An antibody Fv against HypA, mutation by mutation

A leucine on a loop of HypA lies where the two chains of a designed antibody meet, touched by side chains from both. HypA is a bacterial hydrogenase maturation factor that helps deliver nickel. The structures and binding effects described here are computed predictions, however believable they look, and none has been measured.

The target: MHELSLAMDLVEQLTEVAARENASAVTGIHVVIGAMSGVERIPFEFAFPEAARNTPMEGAVLNIEEVPVVIRCSDCCLETEIHNLLMVCPWCNSVSVEVIQGKEFIIKSMEIR

The starting Fv: VH: DVQLQESGPSLVKPSQTLSLTCSVTGDSISSNFWSWIRKFPGNRLEYMGYVLKSGKTNYNPSLKSRISITRDTSKNQYYLDLNSVTTEDTATYYCANGPIAYWGQGTLVTVSA VL: DIVLTQSPATLSVTPGNSVSLSCRASQSNEYGAHWYQQKSHESPRLLIKYYSTRASGIPSRFRGRGRGTRFRLSINSVETEDFGMYFCQQNEGGIATFGGGTKLEIK

Predicted structure:
Amino acid sequence: MHELSLAMDLVEQLTEVAARENASAVTGIHVVIGAMSGVERIPFEFAFPEAARNTPMEGAVLNIEEVPVVIRCSDCCLETEIHNLLMVCPWCNSVSVEVIQGKEFIIKSMEIR
Amino acid sequence: DVQLQESGPSLVKPSQTLSLTCSVTGDSISSNFWSWIRKFPGNRLEYMGYVLKSGKTNYNPSLKSRISITRDTSKNQYYLDLNSVTTEDTATYYCANGPIAYWGQGTLVTVSA
Amino acid sequence: DIVLTQSPATLSVTPGNSVSLSCRASQSNEYGAHWYQQKSHESPRLLIKYYSTRASGIPSRFRGRGRGTRFRLSINSVETEDFGMYFCQQNEGGIATFGGGTKLEIK
């Protein structure tokens, strides 16, 4: 399952961080998932407990923050959520936009013991 | 619900201008931007361009010397004019909303002597 | 200019089986990839936006994945209403680019 592989990769990263911090367990994890990340929240949530089994993350509370797609327009300098798929600035109609949020699949924080 | 309906001639002679109308219900055309897309025989889709809330347009470079997209907010309609058509412009023409989420039914236009 | 290459061009399947459709972009694009379905005698409809997010009302048997230049659409347990054309889409400079399509047909 694609989401299980993502969860296992995440757990591997967290295990390395926990080792560097000399933690015996990870009790909480805050993950940010962007609307443009390619990660589906619900399947990921279901996969995480299996990926965490027999690791320092077993039993950890998983908190998921979903973030929308946000662009910065190069012409008017507006930063705004965008909902059109053509990536046109809703304020000034420029096509010169940069995606500044929505690509995330990252660990924002973790709680250790 | 937003609904879009194409109308216009089904047969156009080479060298003439193809003119189509999109009638929109369930939304005001002045509050959004609107697209034209065509599908050639053989199932190839080509995005033609859009008209913005401001009236400003953006056209596919392959068409930019021949295409005009305009609107009439009092009729809640927008239009496609494609100049100097050839048999290669034979296609099913669709209007769509800016996000390309709601499409009209499509109208087949044949360019033939 | 982004070129989207879809494969296979035609996919024949018995209903109940699962399939995967591929789309490859000629270069990386930060704006995401989307999938459309067009059944015979119908308008295209949006299935998947931003690689994996199903559009409203789309059944869970449709799943998108991928990132960068390689994208896939999976249909788990194909139903008879699923036959038709499937297109991937990206955009640049406010212009949408579509792949050449994959025809899903009954075996």

Numbering runs sequentially along each chain. Antibody residues are marked VH or VL, and unmarked residues belong to HypA. The leucine is Leu86, contacted by VH Phe33, VH Tyr47, VH Tyr50, VH Ile100 and VL Asn91. Its neighbors Leu85 and Met87 face VL. Each round mutates the current lead, initially this Fv, and is compared with it.

Round 1 tries VL p.Glu30Asn/p.Tyr31Pro. The glutamate forms a salt bridge with Lys103, while the tyrosine lies against Met87, Val97 and Val99 and hydrogen-bonds to the Val97 backbone. The result is a large predicted loss, with no reliable binding pose. Proline probably cannot cover that hydrophobic patch and may bend CDR-L1, though either mutation could contribute.

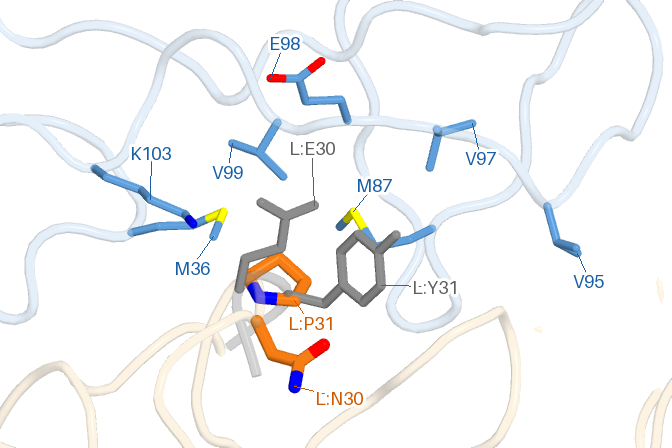
VL p.Glu30Asn/p.Tyr31Pro near Met87, Val97, Val99 and Lys103, with old side chains gray, new ones orange and target residues blue. Each close-up shows one of several predicted models, with close polar atoms joined by dashes; the text counts only contacts that most of the models share.

Round 2 combines VH p.Ile100Val with VL p.Arg54Gln/p.Gly94Asn. The isoleucine touches Leu86, the arginine pairs with Glu40, and the glycine grazes Leu86, Val88 and Val95. Together they are predicted to impair binding severely, and no convincing complex emerges. A lost salt bridge and crowding where the glycine sat are both plausible causes.

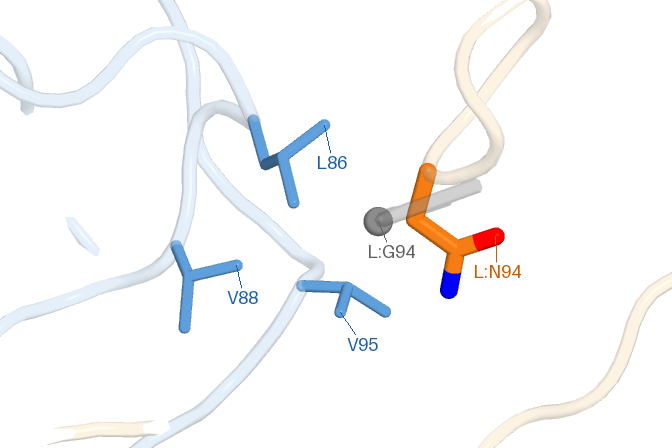
VL p.Gly94Asn beside Leu86, Val88 and Val95.

In round 3, VL p.Glu30Ser/p.Asn91Ser replaces the partner of Lys103 and an asparagine that contacts Leu86 and hydrogen-bonds to its backbone. The pair is predicted to boost binding and becomes the current lead. VL Ser30 hydrogen-bonds to Lys103 through its backbone, while VL Ser91 still touches Leu86 but bonds to the Leu85 backbone. VL Tyr51 loses Gly38. The salt bridge appears dispensable, and the shorter serine may fit the target loop more snugly.

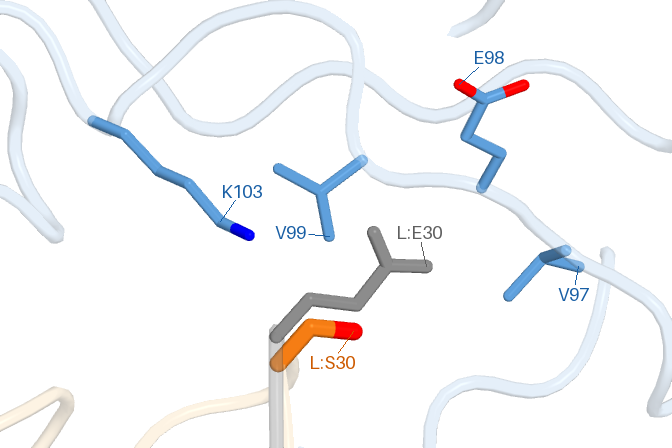
VL p.Glu30Ser with Val97, Glu98, Val99 and Lys103.

Round 4 brings VH p.Leu52Pro and VL p.Tyr31Asn/p.Tyr50Trp/p.Gly94Glu. The leucine rests on Asn93, VL Tyr31 covers Met87 and two valines, VL Tyr50 contacts Met36, Val69, Leu85 and Met87, and the glycine skims Leu86. This variant badly underperforms in silico and has no dependable pose. Asparagine may offer too little nonpolar surface and tryptophan too much bulk, but the four effects cannot be separated.

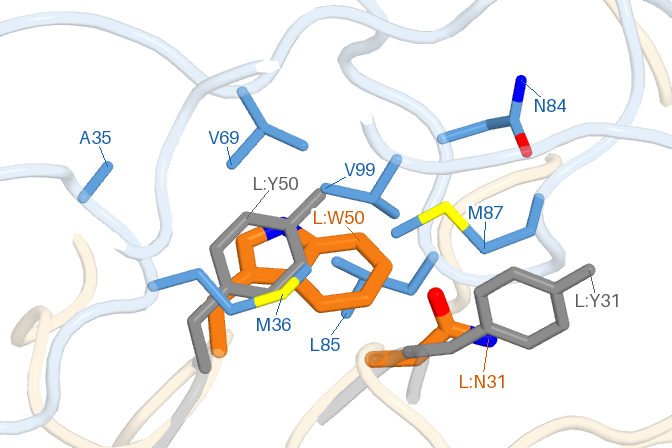
VL p.Tyr31Asn/p.Tyr50Trp overlaid on the earlier pose, near Met36, Val69, Leu85 and Met87.

Round 5 is VH p.Ser35Leu/p.Tyr50Ser/p.Leu52His/p.Asn58Phe. The tyrosine lies on Leu86 and Val88 and the leucine on Asn93, while the serine and asparagine just reach Leu86 and Val95, respectively. The set is expected to hurt badly, and its placement on HypA is uncertain. Removing the ring probably uncovers Leu86, and the larger neighbors may not fit.

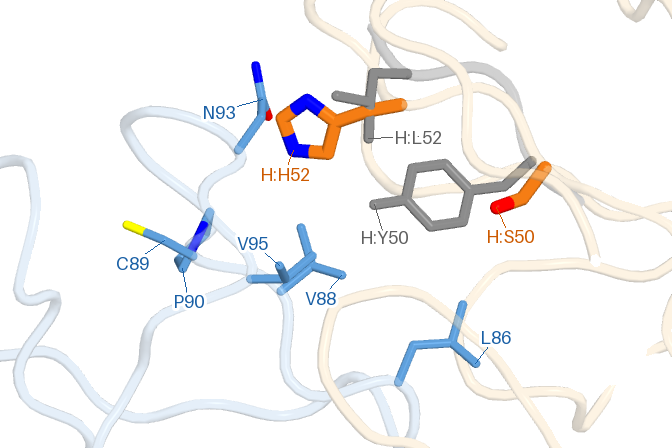
VH p.Tyr50Ser/p.Leu52His overlaid on the earlier pose, near Leu86, Val88 and Asn93.

Round 6 joins VH p.Pro99Ser to VL p.Tyr50Ser/p.Ser91Gly/p.Gly93Trp. The proline touches Asn84, the tyrosine spans Met36 and its hydrophobic neighbors, the serine bonds to the Leu85 backbone, and the glycine brushes Val95. A steep predicted loss follows, without a trustworthy pose. Giving up both an aromatic ring and a hydrogen-bonding hydroxyl likely weakens the hold around Leu85.

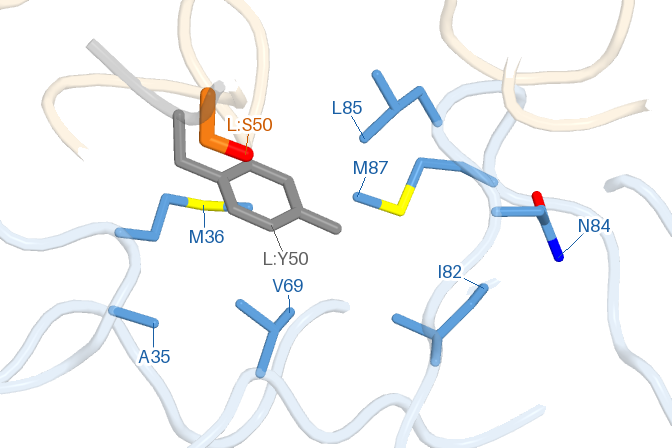
VL p.Tyr50Ser overlaid on the earlier pose, among Met36, Val69, Leu85 and Met87.

Round 7 tests VL p.Tyr31Leu/p.Tyr50Ser, replacing two rings that share Met87 and between them reach Met36, Val69, Leu85, Val97 and Val99. This is predicted to diminish binding sharply, and no credible pose remains. With nothing else changed, at least one tyrosine seems important, perhaps because flat rings pack well against flexible methionines.

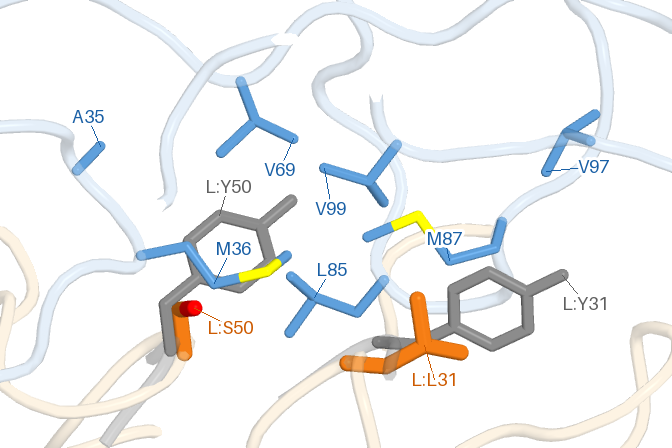
VL p.Tyr31Leu/p.Tyr50Ser overlaid on the earlier pose, around Met36, Leu85, Met87 and Val99.

Round 8 makes VH p.Asn58Ile and VL p.Tyr51His/p.Gly93Phe. The tyrosine sits on Met36, and the other two make glancing contact with Val95. The variant falls far behind in silico and cannot be placed with confidence. Such light contacts explain little, though two bulkier groups near Val95 might clash.

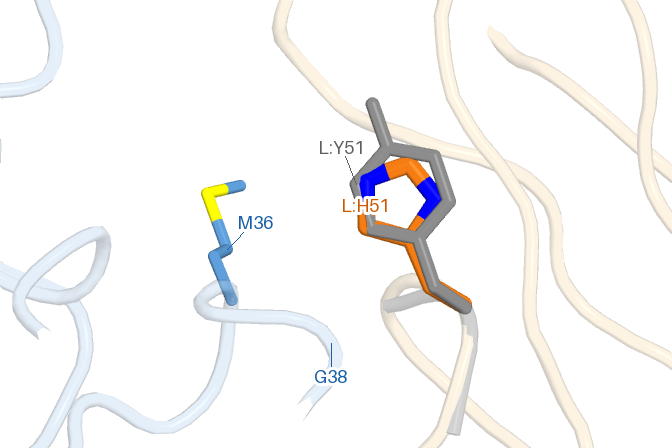
VL p.Tyr51His next to Met36 and Gly38.

Round 9 rewrites CDR-H3 with VH p.Gly98Ile/p.Pro99Thr/p.Ile100Gly. The glycine grazes Leu86, the proline touches Asn84, and the isoleucine leans on Leu86. The trio earns a predicted gain and is carried forward. VH Ile98 now contacts Asn84 and Leu86, VH Thr99 reaches His83, and VH Gly100 has no lasting contact. VL Ser91 adds a bond to the Leu86 backbone and VL Tyr31 gains Met36, while VH Tyr50 trades Val88 for Asn93. The hydrogen bonds to Lys103 and Val97 disappear. Moving the bulk along the loop may let Leu86 settle better between the chains.

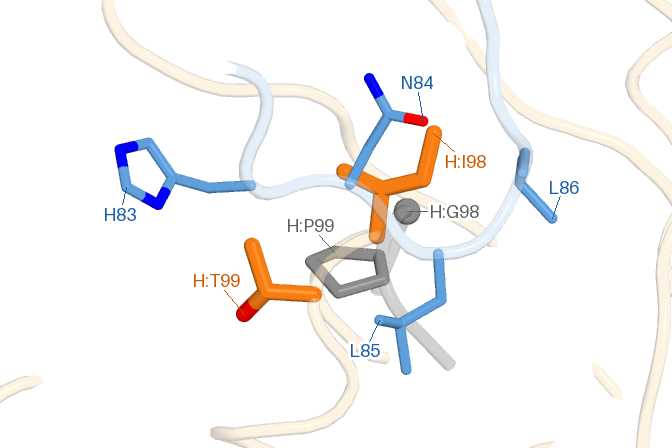
VH p.Gly98Ile/p.Pro99Thr alongside His83, Asn84, Leu85 and Leu86.

Round 10 introduces VL p.Tyr31Met/p.Gly93Arg/p.Gly94Lys. The tyrosine now covers Met36, Met87 and Val99, and both glycines lie just within reach of Val95. These mutations are predicted to impair binding greatly, leaving no well-defined complex. Besides the lost ring, two long, charged side chains probably suit this nonpolar surface poorly.

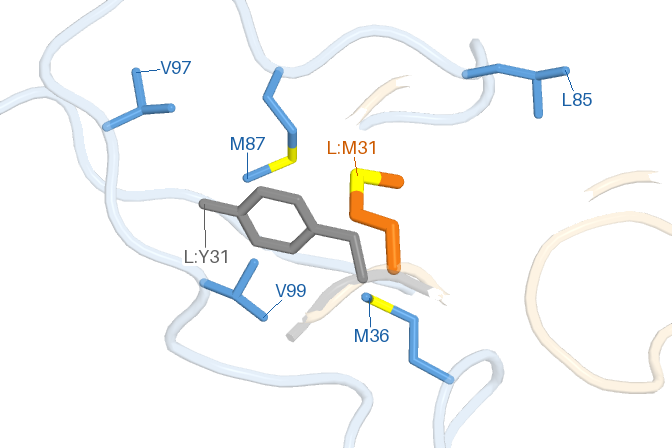
VL p.Tyr31Met facing Met36, Met87 and Val99.

Round 11 tries VH p.Ile98Val/p.Thr99Tyr, where the isoleucine contacts Asn84 and Leu86 and the threonine meets His83. The pair is expected to hurt, so the current lead stays. VH Val98 keeps both contacts and adds a backbone-to-backbone hydrogen bond with Leu85, while VH Tyr99 touches His83 and Asn84. These added contacts do not explain the decline.

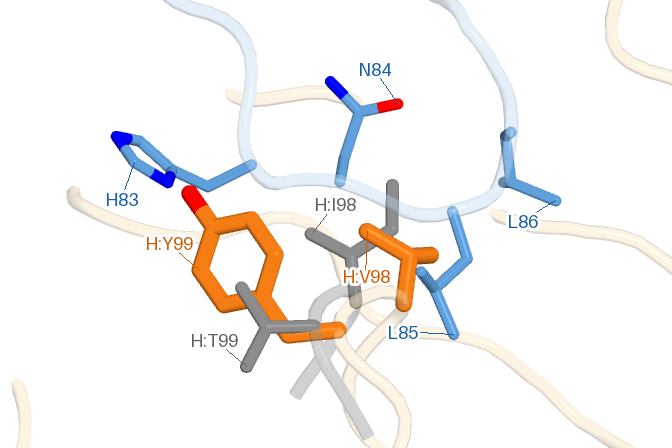
VH p.Ile98Val/p.Thr99Tyr by His83, Asn84, Leu85 and Leu86.

Round 12 pairs VH p.Tyr50Leu with VL p.Gln89Glu/p.Ala96Thr. The tyrosine contacts Leu86 and Asn93 and hydrogen-bonds to the latter. The glutamine skims Leu85 and Leu86, and the alanine Leu86. The predicted loss is large, with no reliable pose. Leucine cannot make the tyrosine's hydrogen bond, and a charge beside two target leucines could be costly to bury.

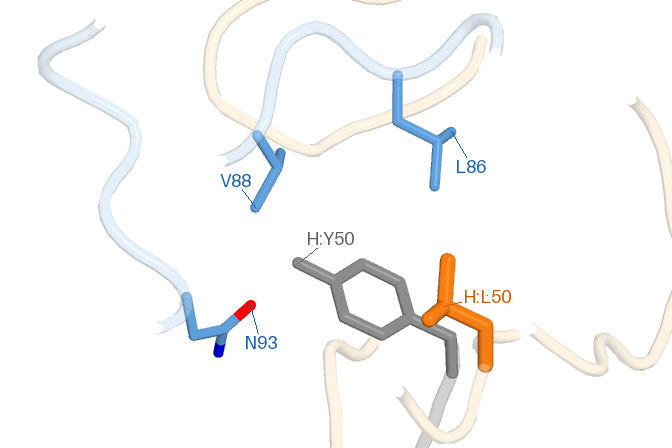
VH p.Tyr50Leu with Leu86, Val88 and Asn93.

Round 13 applies VH p.Phe33Leu/p.Lys53Tyr/p.Ile98Gly/p.Thr99Pro, the latter two restoring starting residues. By now the phenylalanine rests on Pro90, the lysine has no steady partner, the isoleucine touches Asn84 and Leu86, and the threonine His83. The variant outperforms the current lead in silico and replaces it. VH Leu33 contacts Asn84, Val88 and Pro90, and VH Pro99 takes over on Leu86, while VH Tyr53 and VH Gly98 make no consistent contact. VH Ser31 and VH Leu52 also reach Pro90, and VL Tyr50 regains Leu85. A smaller residue at VH 33 may let the target loop approach more closely, though no variant isolates it.

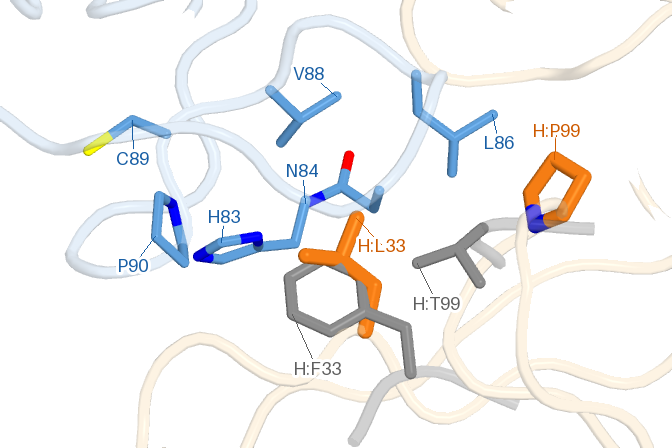
VH p.Phe33Leu/p.Thr99Pro near Asn84, Leu86, Val88 and Pro90.

Round 14 combines VH p.Ser30Asp with VL p.Tyr31His/p.Ser52Gly. The VH serine brushes Pro90, the tyrosine lies on Met36 and Met87, and the VL serine contacts Gly38 and Glu40. The set is predicted to diminish binding and is not kept. VL His31 retains both methionines, suggesting that a ring suits this spot. However, VL Gly52 only grazes Glu40, VH Asp30 has no steady partner, and VH loses contacts with Leu86, Val88 and Pro90. That general loosening may be the cause.

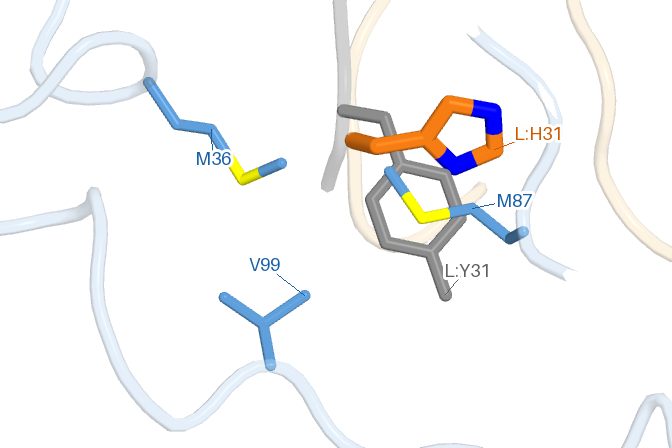
VL p.Tyr31His against Met36, Met87 and Val99.

Round 15 makes VH p.Tyr50Asp/p.Gly100His. The tyrosine touches Leu86 and bonds to Asn93, and the glycine just reaches Leu85. The outcome is a predicted loss. VH Asp50 keeps the hydrogen bond but leaves Leu86, and VH His100 meets Leu85. New contacts with His83, Trp91 and Cys92 appear, while VH Leu33 loses Asn84 and Val88 and VH Ser31 loses Pro90. The hydrogen bond probably cannot make up for the ring's cover of Leu86.

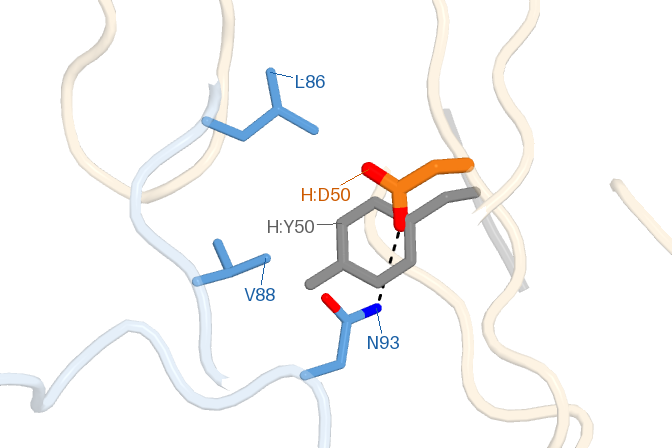
VH p.Tyr50Asp near Leu86, Val88 and Asn93.

The best design is the one from round 13, carrying VH p.Phe33Leu/p.Lys53Tyr/p.Ile100Gly and VL p.Glu30Ser/p.Asn91Ser. It is predicted to bind far better than the start, with moderate confidence in the modelled interface.

Its sequence: VH: DVQLQESGPSLVKPSQTLSLTCSVTGDSISSNLWSWIRKFPGNRLEYMGYVLYSGKTNYNPSLKSRISITRDTSKNQYYLDLNSVTTEDTATYYCANGPGAYWGQGTLVTVSA VL: DIVLTQSPATLSVTPGNSVSLSCRASQSNSYGAHWYQQKSHESPRLLIKYYSTRASGIPSRFRGRGRGTRFRLSINSVETEDFGMYFCQQSEGGIATFGGGTKLEIK

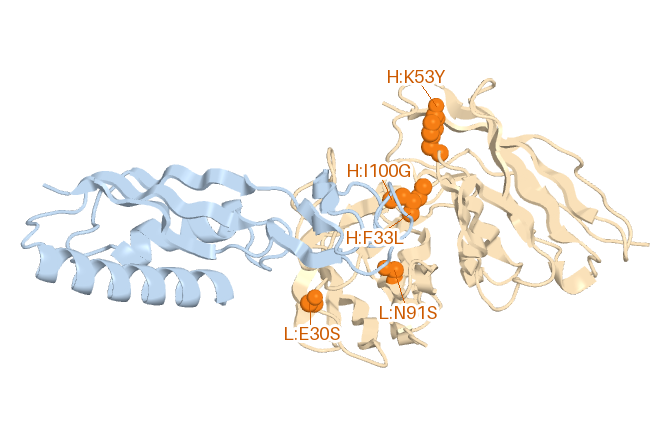
The final complex, with HypA pale blue, the Fv pale orange and side chains that differ from the start as orange spheres.

The predictions favor a binder that encloses Leu85 and Leu86 with mostly nonpolar surface and hydrogen-bonds to their backbone. VH Tyr47, VH Tyr50 and VH Pro99 surround Leu86. VL His34, VL Leu46, VL Lys49 and VL Tyr50 meet Leu85, and the polar VL Gln89 and VL Ser91 supply the bonds. Tyrosines at VL 31, 50 and 51 suit the patch around Met36 and Met87, and the one at VH 50 also bonds to Asn93. Leucines at VH 33 and 52 fit against Pro90, glycine works at VH 100, and arginines at VL 54, 63 and 65 complement Glu3 and Glu40.

The predictions argue against replacing those tyrosines, putting charge beside Leu86, or enlarging the glycines at VL 93 and 94. Every variant changes several residues at once, so these are recurring patterns rather than verdicts on single mutations.